A binder to this site on the clostridial 4-hydroxybenzoyl-CoA thioesterase had to reconcile two kinds of chemistry. The largely helical surface mixes nonpolar side chains, which favor burial, with acids and bases, which are costly to strip of water unless they find a partner. Here an antibody Fv was varied against it. All structures and effects on binding described below were inferred by computation, and none was measured.

Target sequence: MISESKIIVRYQETDQMGIAHHSVYPVWFEVARTDFIKKLGITYSEIEKMGVMLPLTEVTCKYYKGTRYEDELTVTARVLSVSPSRMTFGYQVFLPGEKRPVSEGTTSHGFVDSGTFRAMNLKKRFPKLYQDLFDSIELRDAGG

Starting Fv: VH: EVTLKESGPALVKPTQTLTLTCTFSGFSLSTGAIGVGWIRQPPGKALEWLANIYGSGRKDYNPSLKNRLTISKDTSKNQVVLTMTNMDPVDTATYYCARAMIIAFDVWGQGTMVTVSS VL: DIQMTQSPSSLSASVGDRVTITCLASEDIYVLLAWYQQKPGKAPKLLIYAASSLESGVPSRFSGSGSGTDYTLTISSLQPEDFATYYCQQNISLSWTFGGGTKVEIK

Predicted structure:
């Protein structure tokens, strides 16, 4: 499963030359990840009600080409891997009409009990949610 | 707008196989975690879950009935099919299909009454 | 299988009454509980998911609460249109199970 999110680069996200700061790309990844989770049929707030937190443990970002104020971006999100203790999302950022991404990245997340703040085994605690996430896995280079 | 509709025979003889079709619109079974489930309700009795099928092709069956149930999908037709073998008068019920989201059955069909008798 | 036990099996109440229905799970279901309303001759309708979140279009007089094994549906001021049977349902496991239902009759 792959989600697509539309993002328009805002003035406050750019430098004096109108080029987007490298630090805003993880924020765009978060928008895409949120849209991905909604496409699964659940919200992040509903996952939190279950007592599950998904703290970010690692962010990677590669920058191939700059983006500018008012560019219309497509940001894709997909699940790359799921284990009982963690999951990893993959992202690509596209300009209109371009086949190669201008940026790529990943985020890695642990599964944590929100009441105790300790790591949990999602497969044991929430077997259906775990299976739903696992079933959503997409190949890293799935052109689509 | 999401809709689901059950179709199939109103009367089945004991030992026969029941085949029910759920035709839906307003969503597709291309998303791995979204599914369609079947639930039955004997007259005057509680709801009983039968099976779910998901966009991924994953199938979950009620363990007490799994030997009698087969669920399948035709994604191009927006259809889900349930078969139940060796029907008995106790299987007389209204049969519902519903969209299975992660957290609930959020949209239900109107149901179809199936009577099992000679 | 996770067993869901509803109580009471039926009740009668007057318009304006506060009505409470309980659902007990045989093990912790971590708020993965839905409530459905079913009127005679009609399909069930989702009221509440994730124990306490109201489905769109559901009147605010309906509320859900609970955690662990103990869950409650409350109707704060019963209306004539609330005559129905109510079902709870867990969805934490791969095998979804319903409660036995609670029939609410309005005097």
């Amino acid at each position: 499963m792959i989600s697509e999110s539309k993002i328009i680069v805002r003035y406050q996200e750019t430098d004096q030359m109108g080029i987007a700061h490298h630090s805003v790309y993880p924020v765009w990844f978060e928008v895409a990840r949120t849209d991905f989770i909604k496409k699964l049929g659940i919200t992040y707030s509903e996952i939190e009600k279950m007592g599950v937190m998904l703290p970010l443990t690692e962010v990677t970002c590669k920058y191939y080409k700059g983006t500018r104020y008012e560019d219309e971006l497509t940001v894709t999100a997909r699940v790359l891997s799921v284990s009982p203790s963690r999951m990893t999302f993959g992202y690509q950022v596209f300009l209109p009409g371009e086949k190669r991404p201008v940026s790529e990245g990943t985020t890695s997340h642990g599964f944590v009990d929100s009441g105790t703040f300790r790591a949990m085994n999602l497969k044991k605690r929430f077997p259906k949610l775990y299976q739903d996430l696992f079933d959503s896995i997409e190949l890293r280079d799935a052109g689509g | 707008e999401v809709t689901l509709k059950e179709s199939g025979p109103a009367l089945v003889k004991p030992t026969q196989t029941l085949t029910l079709t759920c035709t839906f619109s307003g969503f597709s079974l291309s998303t791995g975690a979204i599914g369609v489930g079947w639930i039955r309700q004997p007259p005057g009795k509680a709801l009983e879950w039968l099976a779910n099928i998901y966009g991924s092709g994953r199938k979950d069956y009620n363990p007490s009935l799994k030997n009698r149930l087969t669920i399948s999908k035709d994604t191009s037709k927006n259809q889900v099919v349930l078969t139940m073998t060796n029907m008995d008068p106790v299987d007389t019920a209204t049969y519902y299909c519903a969209r299975a989201m992660i957290i609930a059955f959020d949209v239900w069909g109107q149901g179809t009454m199936v009577t099992v008798s000679s | 299988d996770i067993q869901m036990t509803q109580s009471p099996s039926s009740l009668s109440a007057s318009v304006g009454d506060r009505v409470t229905i309980t659902c007990l799970a045989s093990e912790d279901i971590y708020v993965l509980l839905a409530w459905y309303q079913q009127k005679p001759g009609k399909a069930p309708k989702l009221l509440i998911y994730a124990a306490s979140s109201l489905e769109s279009g559901v009147p605010s007089r309906f509320s859900g609460s609970g955690s662990g094994t103990d869950y409650t549906l409350t109707i704060s001021s019963l209306q004539p249109e609330d005559f129905a049977t109510y079902y709870c349902q867990q969805n934490i496991s791969l095998s979804w199970t319903f409660g036995g239902g609670t029939k609410v009759e309005i005097k």

Antibody residues are marked heavy or light and numbered sequentially along each chain; unmarked residues belong to the target. Initially, heavy I102 in CDR-H3 lay against L40, I42 and D132, with heavy I103 also on I42. Heavy R58 in CDR-H2 paired with D132 and D135, while the light chain covered E46, K49, M50, R125, F126 and K128.

The first step, heavy I103Q with light Y30W/I92W, came out far behind the start in the prediction. Heavy I103 had covered I42, and both light residues had rested on F126. The variant could not be placed reliably, so the cost of a polar amide could not be separated from that of two bulky indoles.

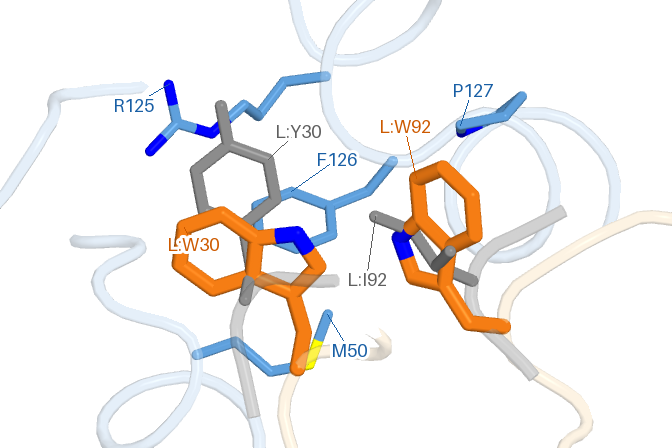
Light Y30W/I92W near M50, R125, F126 and P127, with old side chains gray, new ones orange and target residues blue. These views use one predicted model apiece and draw its polar contacts as dashes; the description keeps to bonds found in a majority of the models.

Light Y30H, in CDR-L1, was expected to help and became the running best. The smaller ring stayed against R125 and F126 and added a hydrogen bond to R125. Elsewhere, light I92 gained a backbone hydrogen bond with K128, while heavy S56 and heavy I102 lost their bonds to D135 and K128, respectively. The benefit may therefore have involved a wider settling of the interface.

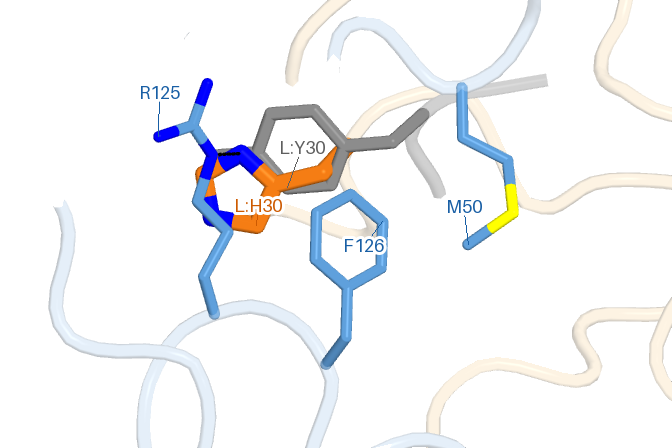
Light Y30H beside M50, R125 and F126.

With heavy R58L, the modelled interface deteriorated sharply. Although close to the positive K128, the arginine had formed salt bridges with both D132 and D135. Leucine could compensate neither carboxylate, which probably explained why no dependable pose emerged.

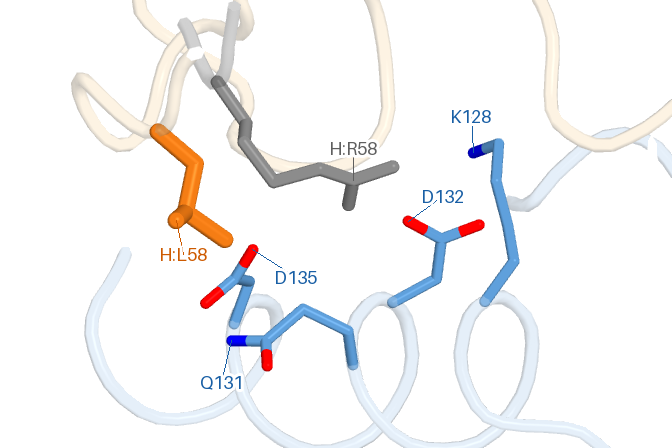
Heavy R58L near K128, Q131, D132 and D135.

Heavy A33P with light L32N/W96L came out ahead in the prediction, and all three mutations were carried forward. The proline kept alanine's contacts with L40 and D132, perhaps while stiffening CDR-H1. Light N32 stayed on F126 and exchanged packing against M50 for a hydrogen bond to its backbone, and light L96 met K128 as tryptophan had. Heavy S56 also regained its bond to D135. No single mutation could be credited.

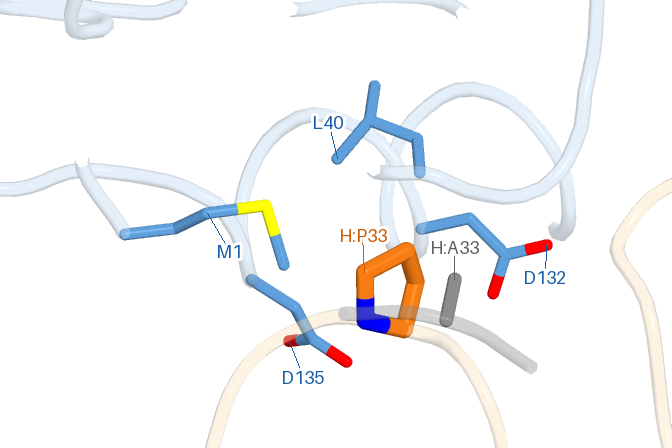
Heavy A33P near M1, L40, D132 and D135.

Heavy I103H left the prediction about level and was not kept. Isoleucine had rested on I42, whereas histidine only grazed G41 and I42, suggesting that some looseness was tolerable here.

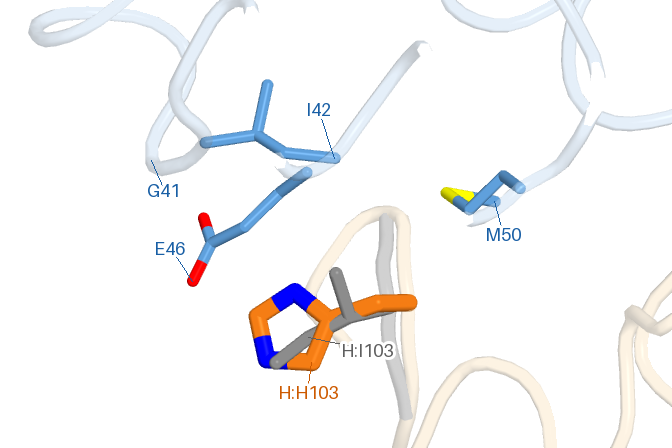
Heavy I103H beside G41, I42, E46 and M50.

Heavy P33L was expected to hurt badly. The compact proline had fitted against L40 and D132, and its replacement gave no trustworthy complex. Leucine may have been too large for a space that accepted alanine and proline.

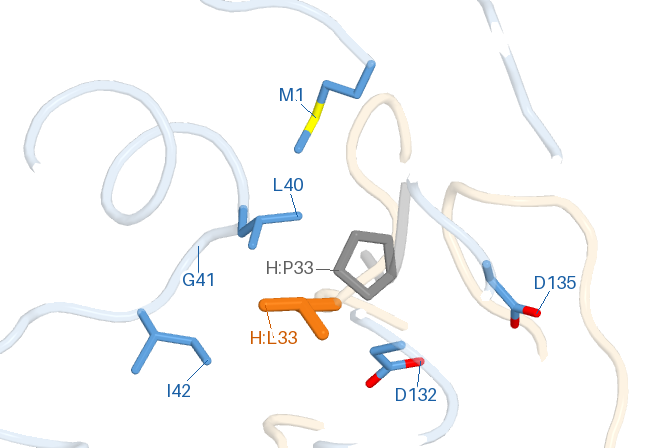
Heavy P33L near L40, I42, D132 and D135.

The framework mutation light Y49F made little predicted difference, and tyrosine stayed. Removing the hydroxyl removed a hydrogen bond to E46 but preserved the ring's contact with it, so that bond appeared to be worth little.

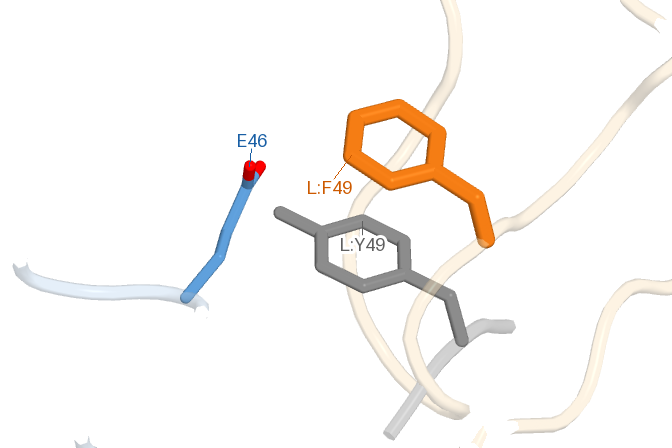
Light Y49F beside E46.

The heavy I103L variant was expected to be a stronger binder and became the running best. Both isomers touched I42, but with leucine in place, neighboring heavy I102 left M50 and recovered L40 and its backbone hydrogen bond to K128. Moving the side-chain branch outward may have let CDR-H3 sit more favorably.

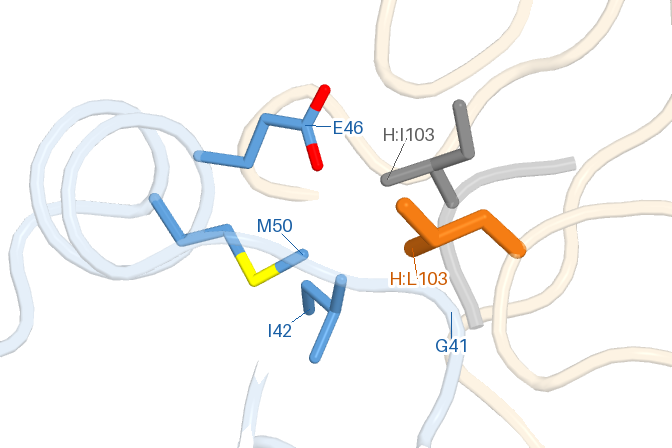
Heavy I103L beside G41, I42, E46 and M50.

Heavy I102R with light Y49K/I92V fell far behind in the prediction. The arginine gained a salt bridge to D132, but gave up L40 and brought positive charge close to K128. Light K49 scarcely reached E46, on which the tyrosine had lain, while light V92 preserved isoleucine's contacts. Lost packing and charge repulsion plausibly outweighed the new ion pair.

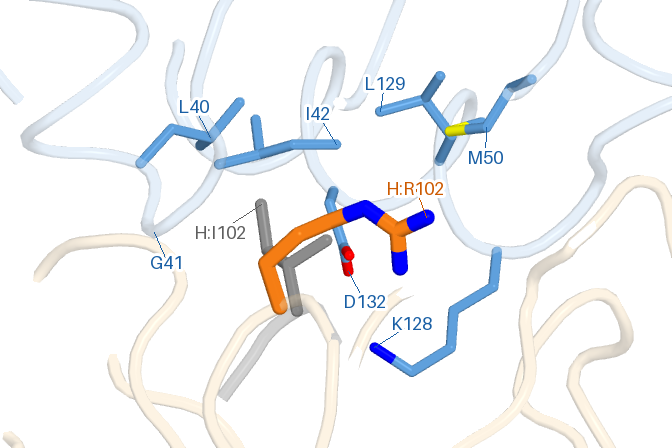
Heavy I102R among L40, I42, K128, L129 and D132.

Light S53Y, in CDR-L2, was predicted to be neutral and was not adopted. Serine's hydrogen bond to E46 gave way to one with the S45 backbone, and the ring lay along E46 and K49. Light S52 meanwhile lost its bond to K49, so gains and losses may have cancelled.

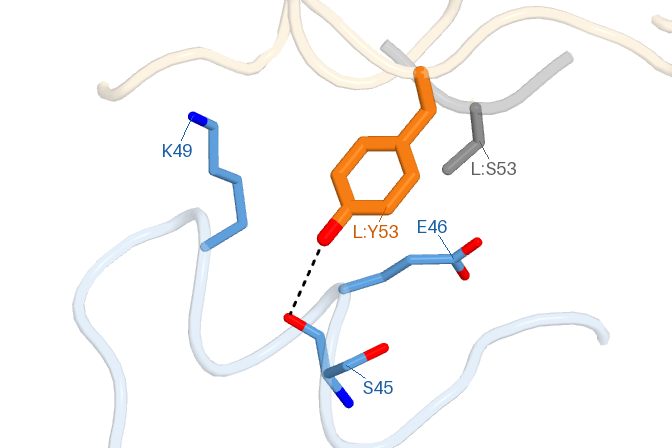
Light S53Y near S45, E46 and K49.

The reversion light H30Y scarcely moved the prediction, and histidine remained. Both rings lay against R125 and F126. By this stage histidine no longer made its hydrogen bond to R125, suggesting that its earlier advantage depended on the surrounding residues.

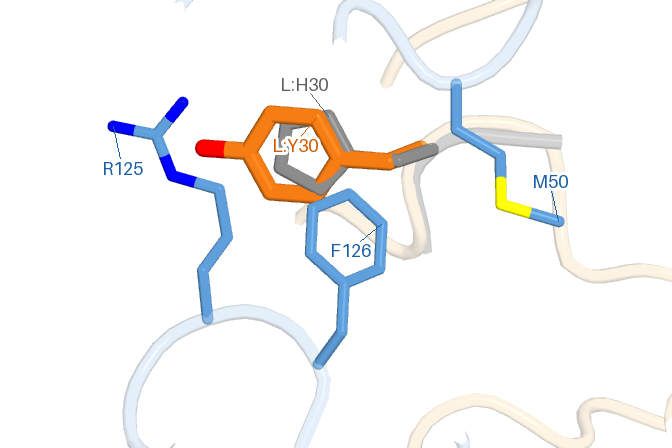
Light H30Y beside M50, R125 and F126.

Light S52F was expected neither to help nor to hurt, leaving the running best unchanged. A hydrogen bond to K49 became a glancing contact. Such a bond may add little when water can satisfy the lysine instead.

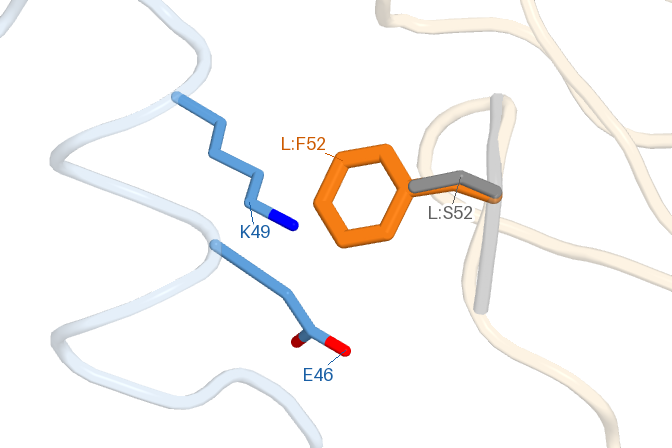
Light S52F near E46 and K49.

The modelled interface deteriorated with heavy Y54M/R58T and light S53T. Heavy T58 reached Q131 and hydrogen-bonded to D135, but both of arginine's salt bridges were gone, the likeliest source of the loss. Heavy M54 was as peripheral as the tyrosine before it, and light T53 bonded to K49 where serine had bonded to E46.

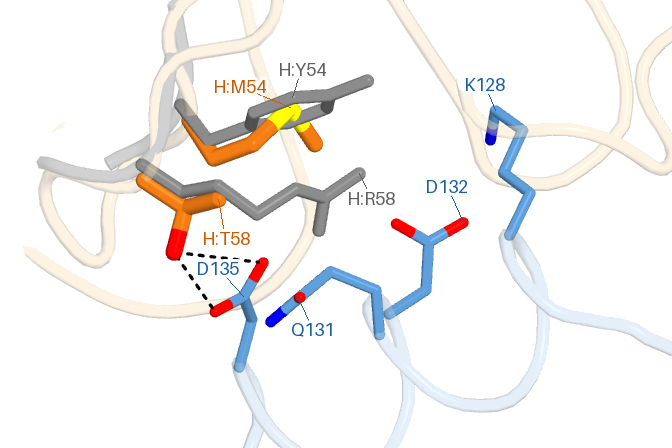
Heavy Y54M/R58T near K128, Q131, D132 and D135.

Heavy P33K with light H30V/L94T was expected to be a much weaker binder. The lysine kept L40 but extended toward M1 and K39, abandoning D132 and S136. Light V30 lost the ring's contact with R125, and light T94 lost leucine's contact with P127. New polar interactions, including a salt bridge from light D28 to R125, apparently did not make up for these changes.

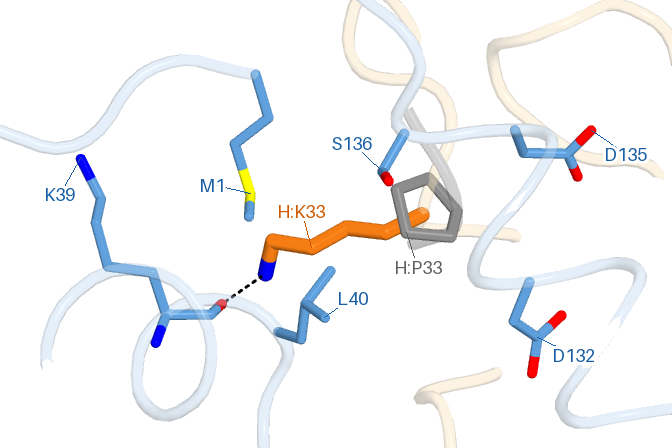
Heavy P33K among M1, K39, L40, D132 and S136.

Heavy Y54R/R58K/I102L came out behind in the prediction. Heavy R54, replacing a barely engaged tyrosine, took over the salt bridges to D132 and D135, leaving heavy K58 with only Q131. Heavy L102 reproduced isoleucine's contacts. The relocated charge sat near K128, which also lost its contact with light L96, so the same ion pairs may have cost more from this position.

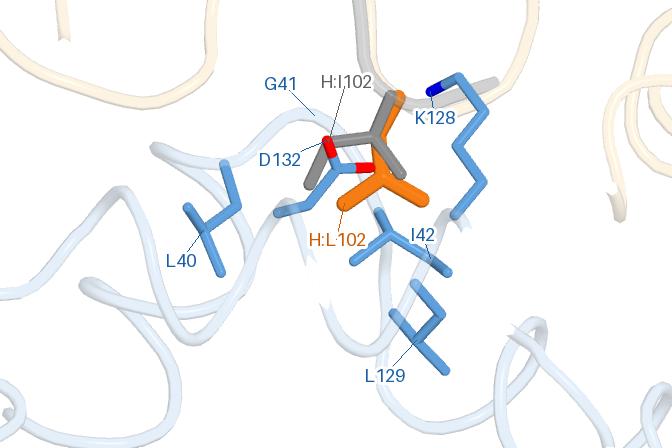
Heavy I102L among L40, I42, K128 and D132.

Heavy I102W/L103Y with light L94Q was expected to hurt severely. The heavy pair had covered L40 and I42, and light L94 had rested on P127 and K128. Two large aromatics may have overfilled the patch, but with no credible pose there were no new contacts to explain the result.

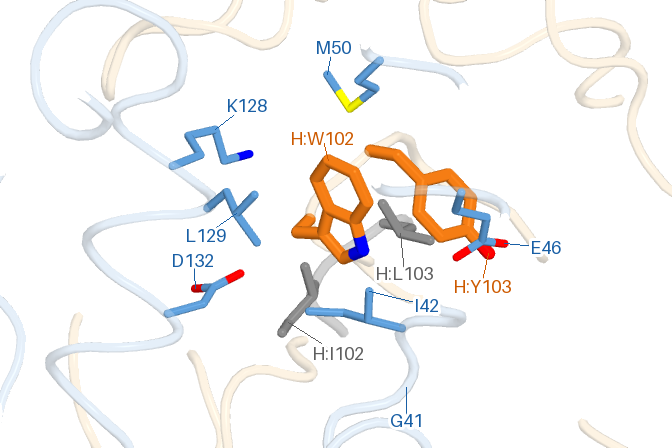
Heavy I102W/L103Y near G41, I42, M50, K128 and D132.

The best design overall carried heavy A33P/I103L and light Y30H/L32N/W96L. It came out far ahead of the start in the prediction, with a confidently modelled interface.

Final Fv: VH: EVTLKESGPALVKPTQTLTLTCTFSGFSLSTGPIGVGWIRQPPGKALEWLANIYGSGRKDYNPSLKNRLTISKDTSKNQVVLTMTNMDPVDTATYYCARAMILAFDVWGQGTMVTVSS VL: DIQMTQSPSSLSASVGDRVTITCLASEDIHVNLAWYQQKPGKAPKLLIYAASSLESGVPSRFSGSGSGTDYTLTISSLQPEDFATYYCQQNISLSLTFGGGTKVEIK

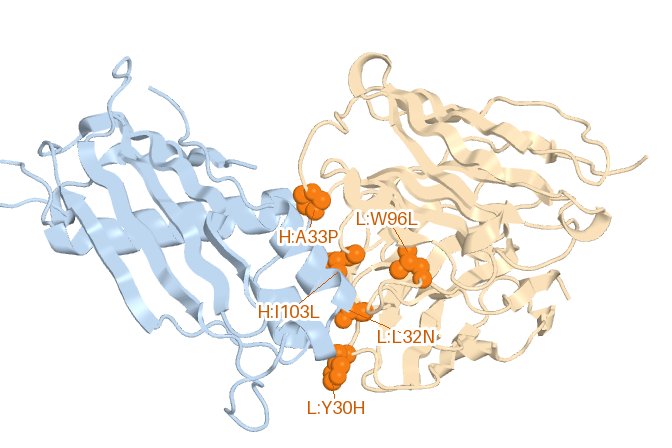
The final complex, with the target pale blue, the binder pale orange and side chains that differ from the start as orange spheres.

Against this target, the predictions favored aliphatic side chains over L40 and I42, best supplied by heavy I102 and heavy L103, and a compact residue at heavy 33 against L40 and D132. They favored arginine at heavy 58 to pair with D132 and D135. On the light chain, the preferred arrangement put a modest ring at position 30 on R125 and F126, asparagine at 32 beside M50, and aliphatic residues at 92, 94 and 96 along F126 to K128, although only position 30 among these was varied alone. Individual hydrogen bonds to E46 and K49 appeared dispensable. The predictions disfavored removing the heavy 58 arginine or placing a long side chain at heavy 33, and, on the less direct evidence of combined mutations, adding positive charge near K128 or crowding I42 and F126 with large aromatics.